Interviewer: The target is a bacterial MIP18 family-like domain-containing protein.

Its sequence: MGVESDEQYRQGTGRMTDQVQNREESLREALRVVIDPEIGMNVVELGLIRGIEIHEDRAHITMIMTTPFCPYAPQLLEQVRRTAQEFLNLPTTIEMGLEMWDPSMMEDGAADDWGLF

The starting nanobody: EVQLVESGGGLVQPGGSLTLSCAASGFTFSSSPMAWYRQAPGKKRELVAYIFRYGGIIYMDSVKGRFTISRDNAKNSVYLQMNSLRAEDTAVYYCAKPAGDRMSTRVEKMGYWGQGTLVTVSS

Folding the sequences together gives this model.
Amino acid sequence: MGVESDEQYRQGTGRMTDQVQNREESLREALRVVIDPEIGMNVVELGLIRGIEIHEDRAHITMIMTTPFCPYAPQLLEQVRRTAQEFLNLPTTIEMGLEMWDPSMMEDGAADDWGLF
Amino acid sequence: EVQLVESGGGLVQPGGSLTLSCAASGFTFSSSPMAWYRQAPGKKRELVAYIFRYGGIIYMDSVKGRFTISRDNAKNSVYLQMNSLRAEDTAVYYCAKPAGDRMSTRVEKMGYWGQGTLVTVSS
Repeated sequence: MGVESDEQYRQGTGRMTDQVQNREESLREALRVVIDPEIGMNVVELGLIRGIEIHEDRAHITMIMTTPFCPYAPQLLEQVRRTAQEFLNLPTTIEMGLEMWDPSMMEDGAADDWGLF
Repeated sequence: EVQLVESGGGLVQPGGSLTLSCAASGFTFSSSPMAWYRQAPGKKRELVAYIFRYGGIIYMDSVKGRFTISRDNAKNSVYLQMNSLRAEDTAVYYCAKPAGDRMSTRVEKMGYWGQGTLVTVSS
């Protein structure tokens, strides 16, 4: 591990564990601006962001959709990727996960407006 | 001004069918979710079915398999096909439109209501 690698670890992944956790949490907050156009709720409160990997020189996001035939899926994925890339200032990639979405994946309180009928 | 006008209610025997219609005007229909609610005497108004702008649908459990919500964006209309009707389905049925874009089925978040159409299921 070289001197330059040591500095990258300290800035992005290193011995400042709270900074790494804060970056992931801050990214989740930044992603709340991205709205699922079918539901009118943000992708984070819906539980669509299934994985966040932040590395020294790049990031990767795993995301799902509320339905497999959403006509806006490509645009929604690209909007999430672009928002994360701008927030992190890192090259960012995204993939669609294999999990089937269900309402239990939503954040606590997000489903309050859905009611239990 | 948003207007929602229901029709198709009436008296029907148990096991019968009815189709309710709601004609909408005063807004961009294809951009809005729509819903049917009902209110039986002495009860709270409750969601029956909710249809999203792109065709996703939520039904209350007691009507699943019996009722079908649909929409026709060319006619600015939403429909409720009610089959296998039961006495407990007796209620005034309301067409509704949410006030905002955020998903909500809460009555207080529905910004616009029709006058209602009475459905009576009685032998």

Designer: Every structure and outcome here is computed by a prediction model, and none is measured.

Interviewer: Numbering sequentially along each chain, the first candidate is S104->R in the binder's CDR3. The serine rests against the target's D113. What happens?

Designer: Predicted affinity is far lower, and the model cannot place the binder reliably. Arginine's charge should suit an aspartate, so its bulk may be the problem.

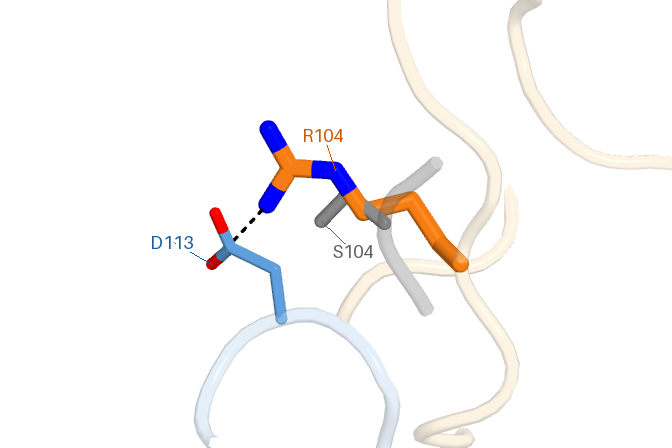
S104->R beside target D113, with the old side chain gray, the new one orange and target residues blue. Only one of the repeated predictions is pictured each time, with dashes for its possible hydrogen bonds; a bond that most other predictions lack is treated as absent in the text.

Interviewer: What about F52->L in CDR2 with R102->P in CDR3?

Designer: F52 lies against target E38 and I39, while R102 touches target M41 and forms a salt bridge with E45. The pair ranks far worse than the start, with no dependable binding mode. Losing the ring, losing the charge or constraining the backbone could each be responsible.

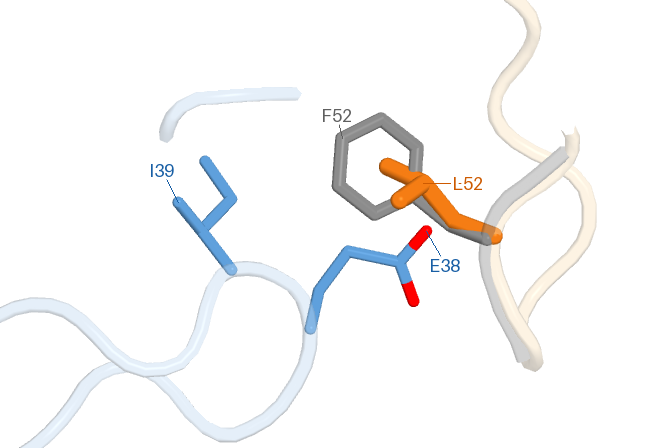
F52->L laid onto the earlier design's pose, with target E38 and I39.

Interviewer: And Y54->F in CDR2 with M103->P in CDR3?

Designer: Y54 contacts target E38, P71 and Y72. M103 nestles among target I39, M41 and W114, with a backbone-to-backbone hydrogen bond to I39. This candidate comes out far behind in the prediction, its placement uncertain. Proline lacks both a backbone NH and methionine's reach, making it the likelier cause, though neither swap is tested alone.

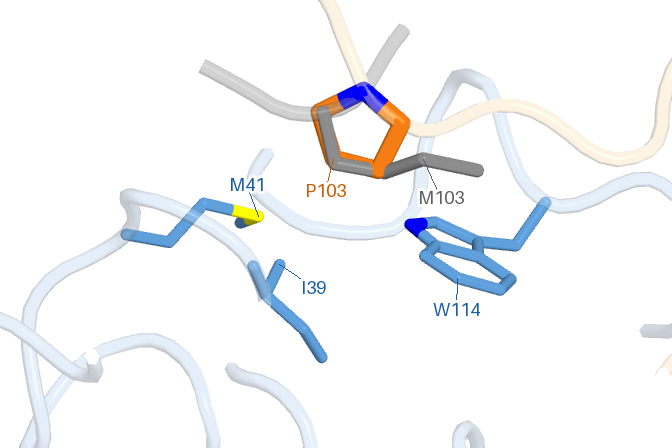
M103->P with target I39, M41 and W114.

Interviewer: Next come P33->R in CDR1 and R53->Y in CDR2. P33 has no consistent contact, and R53 only grazes target P37 and E38.

Designer: Predicted affinity increases, making this the best design so far. R33 hydrogen-bonds to the backbone of target E38. Y53 bonds to the backbone of P37 and E38 and leans against E38. Both plausibly help by offering donors to exposed carbonyls, but their contributions cannot be separated.

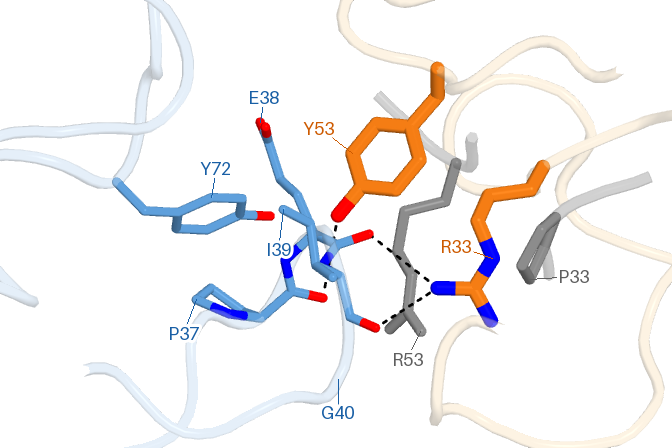
P33->R and R53->Y with target P37, E38, I39, G40 and Y72.

Interviewer: From there, how do Y53->H and Y54->W fare? Y53 has those backbone bonds, and Y54 now touches target E38 and T67.

Designer: The modelled interaction gets weaker. W54 keeps the same neighbours and H53 still touches E38, but the hydrogen bonds from position 53 disappear. Histidine may be too short to make them, although tryptophan could also contribute to the drop.

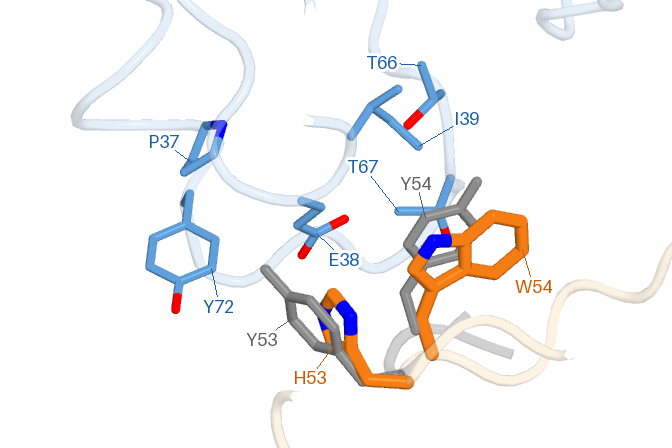
Y53->H and Y54->W with target P37, E38, I39, T66, T67 and Y72.

Interviewer: Suppose Y53->R replaces that hydrogen-bonding tyrosine, and S104->P replaces the serine beside target D113.

Designer: That ranks far worse, and no convincing complex emerges. The start tolerates arginine at 53, so I suspect proline distorts CDR3, perhaps compounded by losing the tyrosine's bonds.

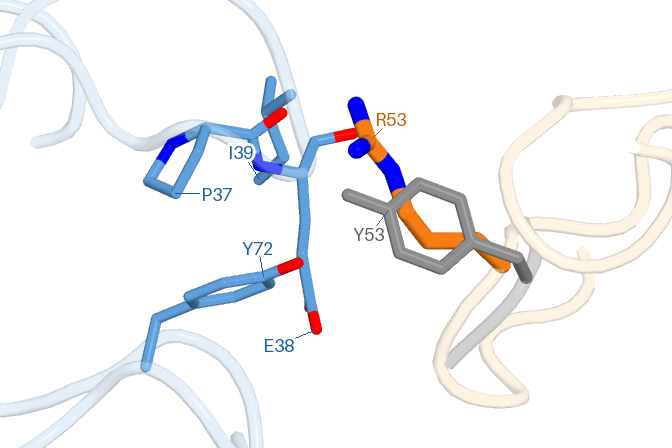
Y53->R laid onto the earlier design's pose, with target P37, E38, I39 and Y72.

Interviewer: What does M103->F do alone? Here the methionine touches target I39 and W114 and pairs with the I39 backbone.

Designer: Predicted affinity decreases sharply, and the binder's position becomes unreliable. Being hydrophobic is apparently not enough: a flexible chain may fit where a rigid ring cannot.

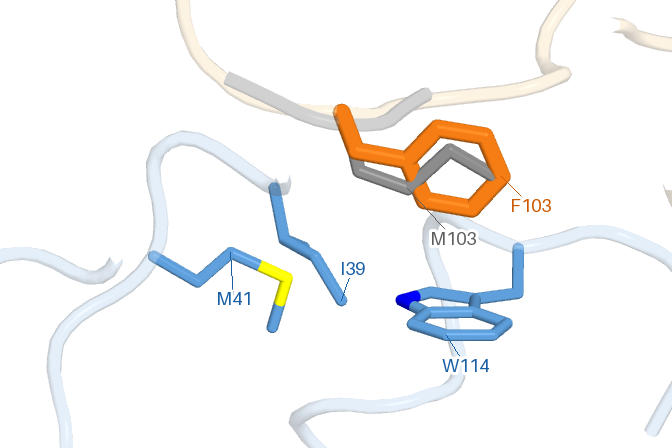
M103->F with target I39, M41 and W114.

Interviewer: And Y53->R with M103->P, changing the residue at target P37 and E38 along with the one at I39 and W114?

Designer: It comes out far behind in the prediction, without a trustworthy arrangement. Both candidates with proline at 103 fare badly, consistent with disrupted backbone pairing, but each carries another swap.

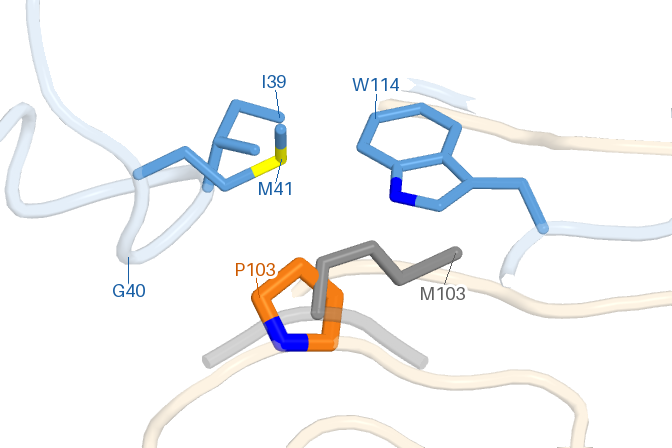
M103->P with target I39, G40, M41 and W114.

Interviewer: How about Y54->K with I58->F, both in CDR2? Y54 sits against target E38 and T67, and I58 against target W114.

Designer: Predicted affinity is much lower, and the model offers no reliable contacts to explain it. Lysine seems reasonable near a glutamate, but it may replace the ring's packing poorly, or phenylalanine may crowd W114.

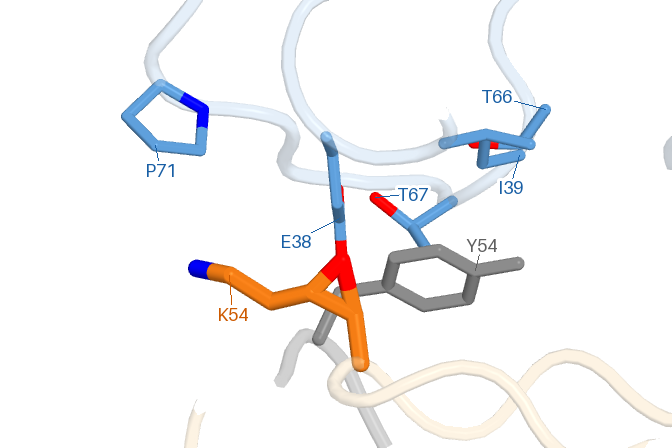
Y54->K with target E38, I39, T66, T67 and P71.

Interviewer: Then there is G56->L, at a CDR2 glycine with no lasting target contact.

Designer: This ranks better and becomes the best design so far, alongside R33 and Y53. L56 reaches target W101 and W114, probably burying aromatic surface that glycine leaves uncovered.

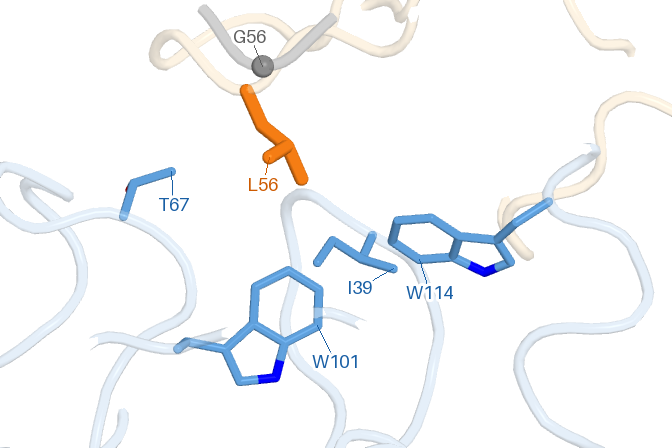
G56->L with target I39, T67, W101 and W114.

Interviewer: What follows from R33->G? The arginine bonds to the backbone of target E38.

Designer: The modelled interaction gets far weaker, with no well-defined docking. Glycine cannot supply that side-chain bond. The starting proline lacks it too, so added flexibility in CDR1 may also matter.

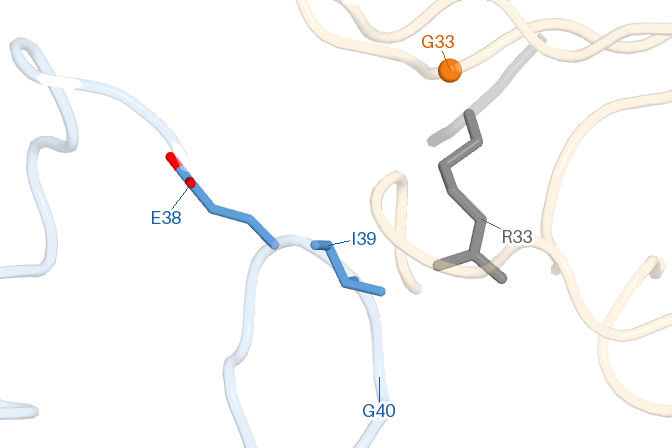
R33->G with target E38, I39 and G40.

Interviewer: Now take Y53->G with Y54->R. What do those tyrosines touch at this stage?

Designer: Both lie against target E38 and bond to it through their backbones. Y53 also bonds to the target backbone at P37 and E38, while Y54 touches target P71 and Y72. With the swaps, predicted affinity is higher, so both join the best design so far.

Both positions keep their own backbone bonds to E38. R54 forms salt bridges with target D36 and E38, hydrogen-bonds to T66, and lies along E38, I39, T67 and Y72. Its broad, positively charged tip seems well matched to this acidic patch, offering more hydrogen bonding than lysine could, and glycine may give it room.

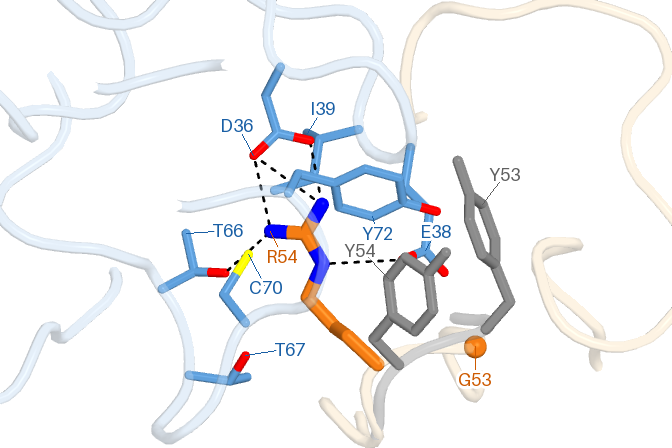
Y53->G and Y54->R with target D36, E38, I39, T66, T67, C70 and Y72.

Interviewer: What about G53->M, where the glycine meets target E38 through its backbone?

Designer: It ranks worse. M53 keeps that bond and adds contact with E38, and binder R33 gains a bond to the backbone of target I39. However, binder R54 loses its salt bridges and its contact with I39. A side chain at 53 seems to hinder the neighbouring arginine's fit.

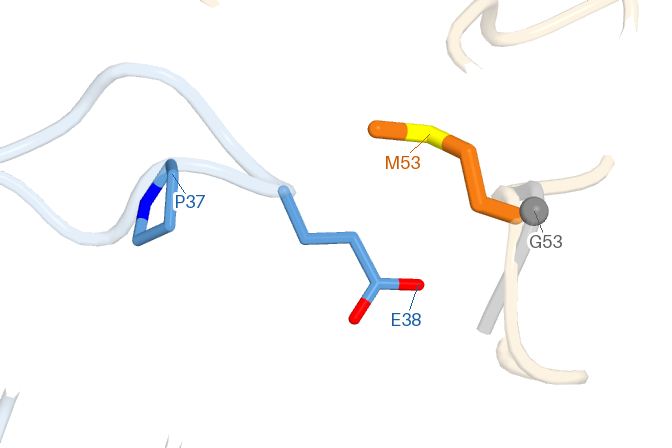
G53->M with target P37 and E38.

Interviewer: And R54->T, at the arginine that bridges to target D36 and E38?

Designer: Predicted affinity decreases. T54 hydrogen-bonds to E38 and touches E38 and P71, while binder M103 picks up target M41. These contacts apparently cannot make up for arginine's charge and reach.

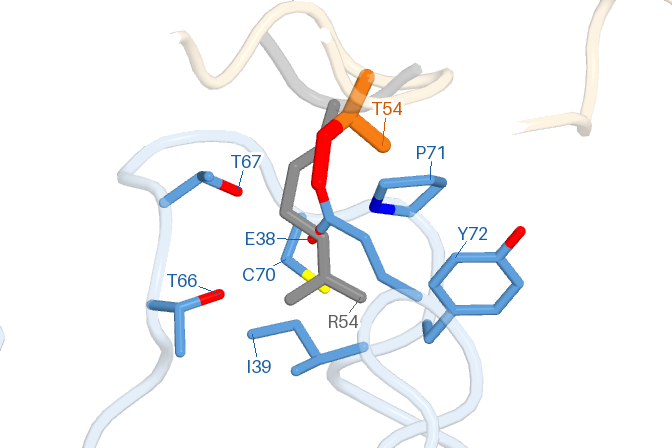
R54->T with target E38, I39, T66, T67, C70, P71 and Y72.

Interviewer: In CDR3, R106 lies against target D113 and forms a salt bridge with it. How does R106->P do?

Designer: It falls far behind in the prediction, and the binding geometry is uncertain. Proline cannot form the salt bridge, and it may also bend the loop beside binder T105, which pairs with the backbone of D113.

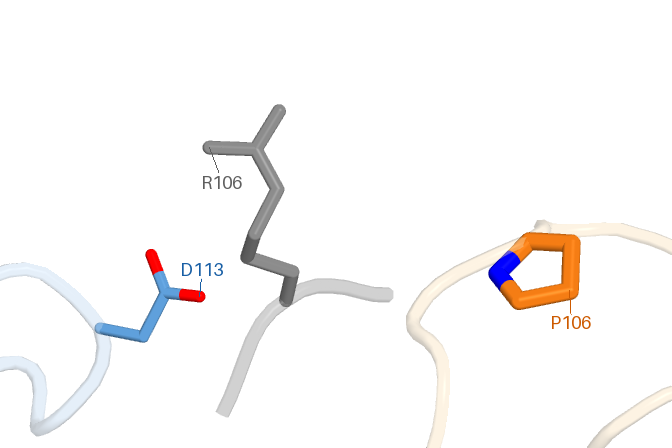
R106->P laid onto the earlier design's pose, with target D113.

Interviewer: Returning to the arginine that bonds to the backbone of target E38, what does R33->D give?

Designer: Much lower predicted affinity, and no credible placement. Aspartate's side chain cannot donate that bond, and its negative charge is probably unwelcome near E38.

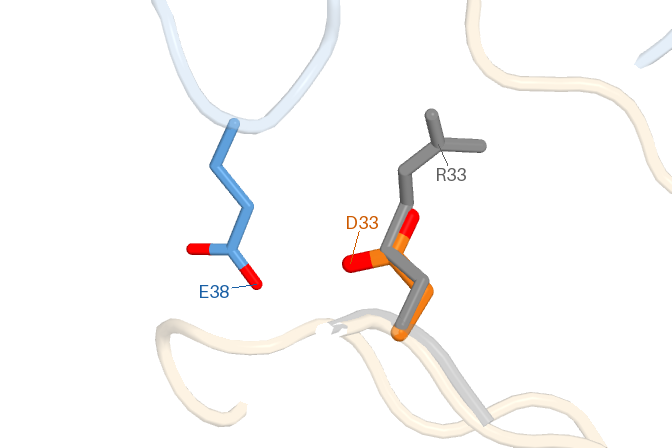
R33->D laid onto the earlier design's pose, with target E38.

Interviewer: What of D101->P with S104->D in CDR3? D101 only brushes target E38, I39 and G40, and S104 touches target D113.

Designer: The pair ranks far worse. P101 remains marginal to the interface, while D104 still touches D113, putting like charges together. Binder R106 loses its packing against D113, and R54 its contact with target I39. Repulsion is a likely cause, though proline may also reshape the loop.

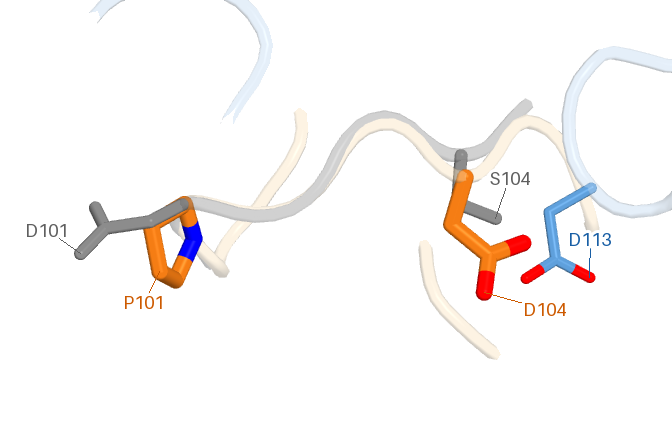
D101->P and S104->D with target D113.

Interviewer: Which design is best overall?

Designer: The one carrying P33->R, R53->G, Y54->R and G56->L relative to the start. It ranks far better than the start, and its interface is predicted with confidence.

Its sequence: EVQLVESGGGLVQPGGSLTLSCAASGFTFSSSRMAWYRQAPGKKRELVAYIFGRGLIIYMDSVKGRFTISRDNAKNSVYLQMNSLRAEDTAVYYCAKPAGDRMSTRVEKMGYWGQGTLVTVSS

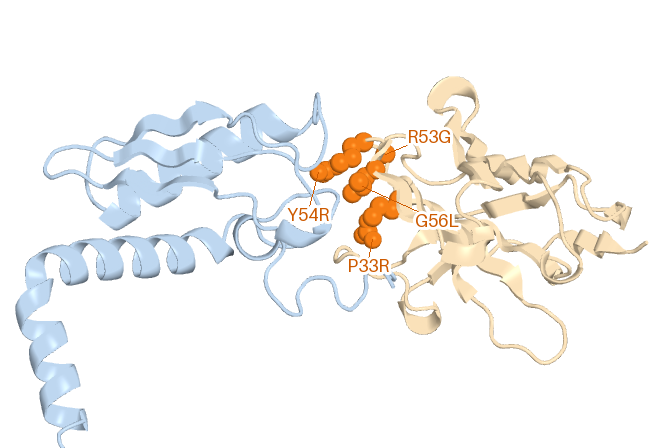
The whole final complex, with the target pale blue, the binder pale orange and side chains that differ from the start as orange spheres.

Interviewer: So what does this target want from a binder?

Designer: The predictions favor positive charge and hydrogen-bond donors facing its acidic regions. Binder R54 meets target D36 and E38, R33 meets the E38 backbone, R102 meets E45, and R106 meets D113.

They also favor hydrophobic cover. The binder's aromatic F52 and flexible M103 lie against target I39 and W114, while aliphatic L56 and I58 meet W114 and reach W101 and L116, respectively. CDR3 pairs backbone to backbone with target I39 and D113 through M103 and T105. Small residues are preferred at binder positions 53 and 104: glycine when R54 is next to it, and serine beside target D113.

The predictions argue against acidic residues at binder position 33 and probably 104, glycine at 33, a phenyl ring at 103 and arginine at 104. Every candidate with a new proline in this stretch of CDR3 also ranks far worse, although only R106->P shows that effect alone.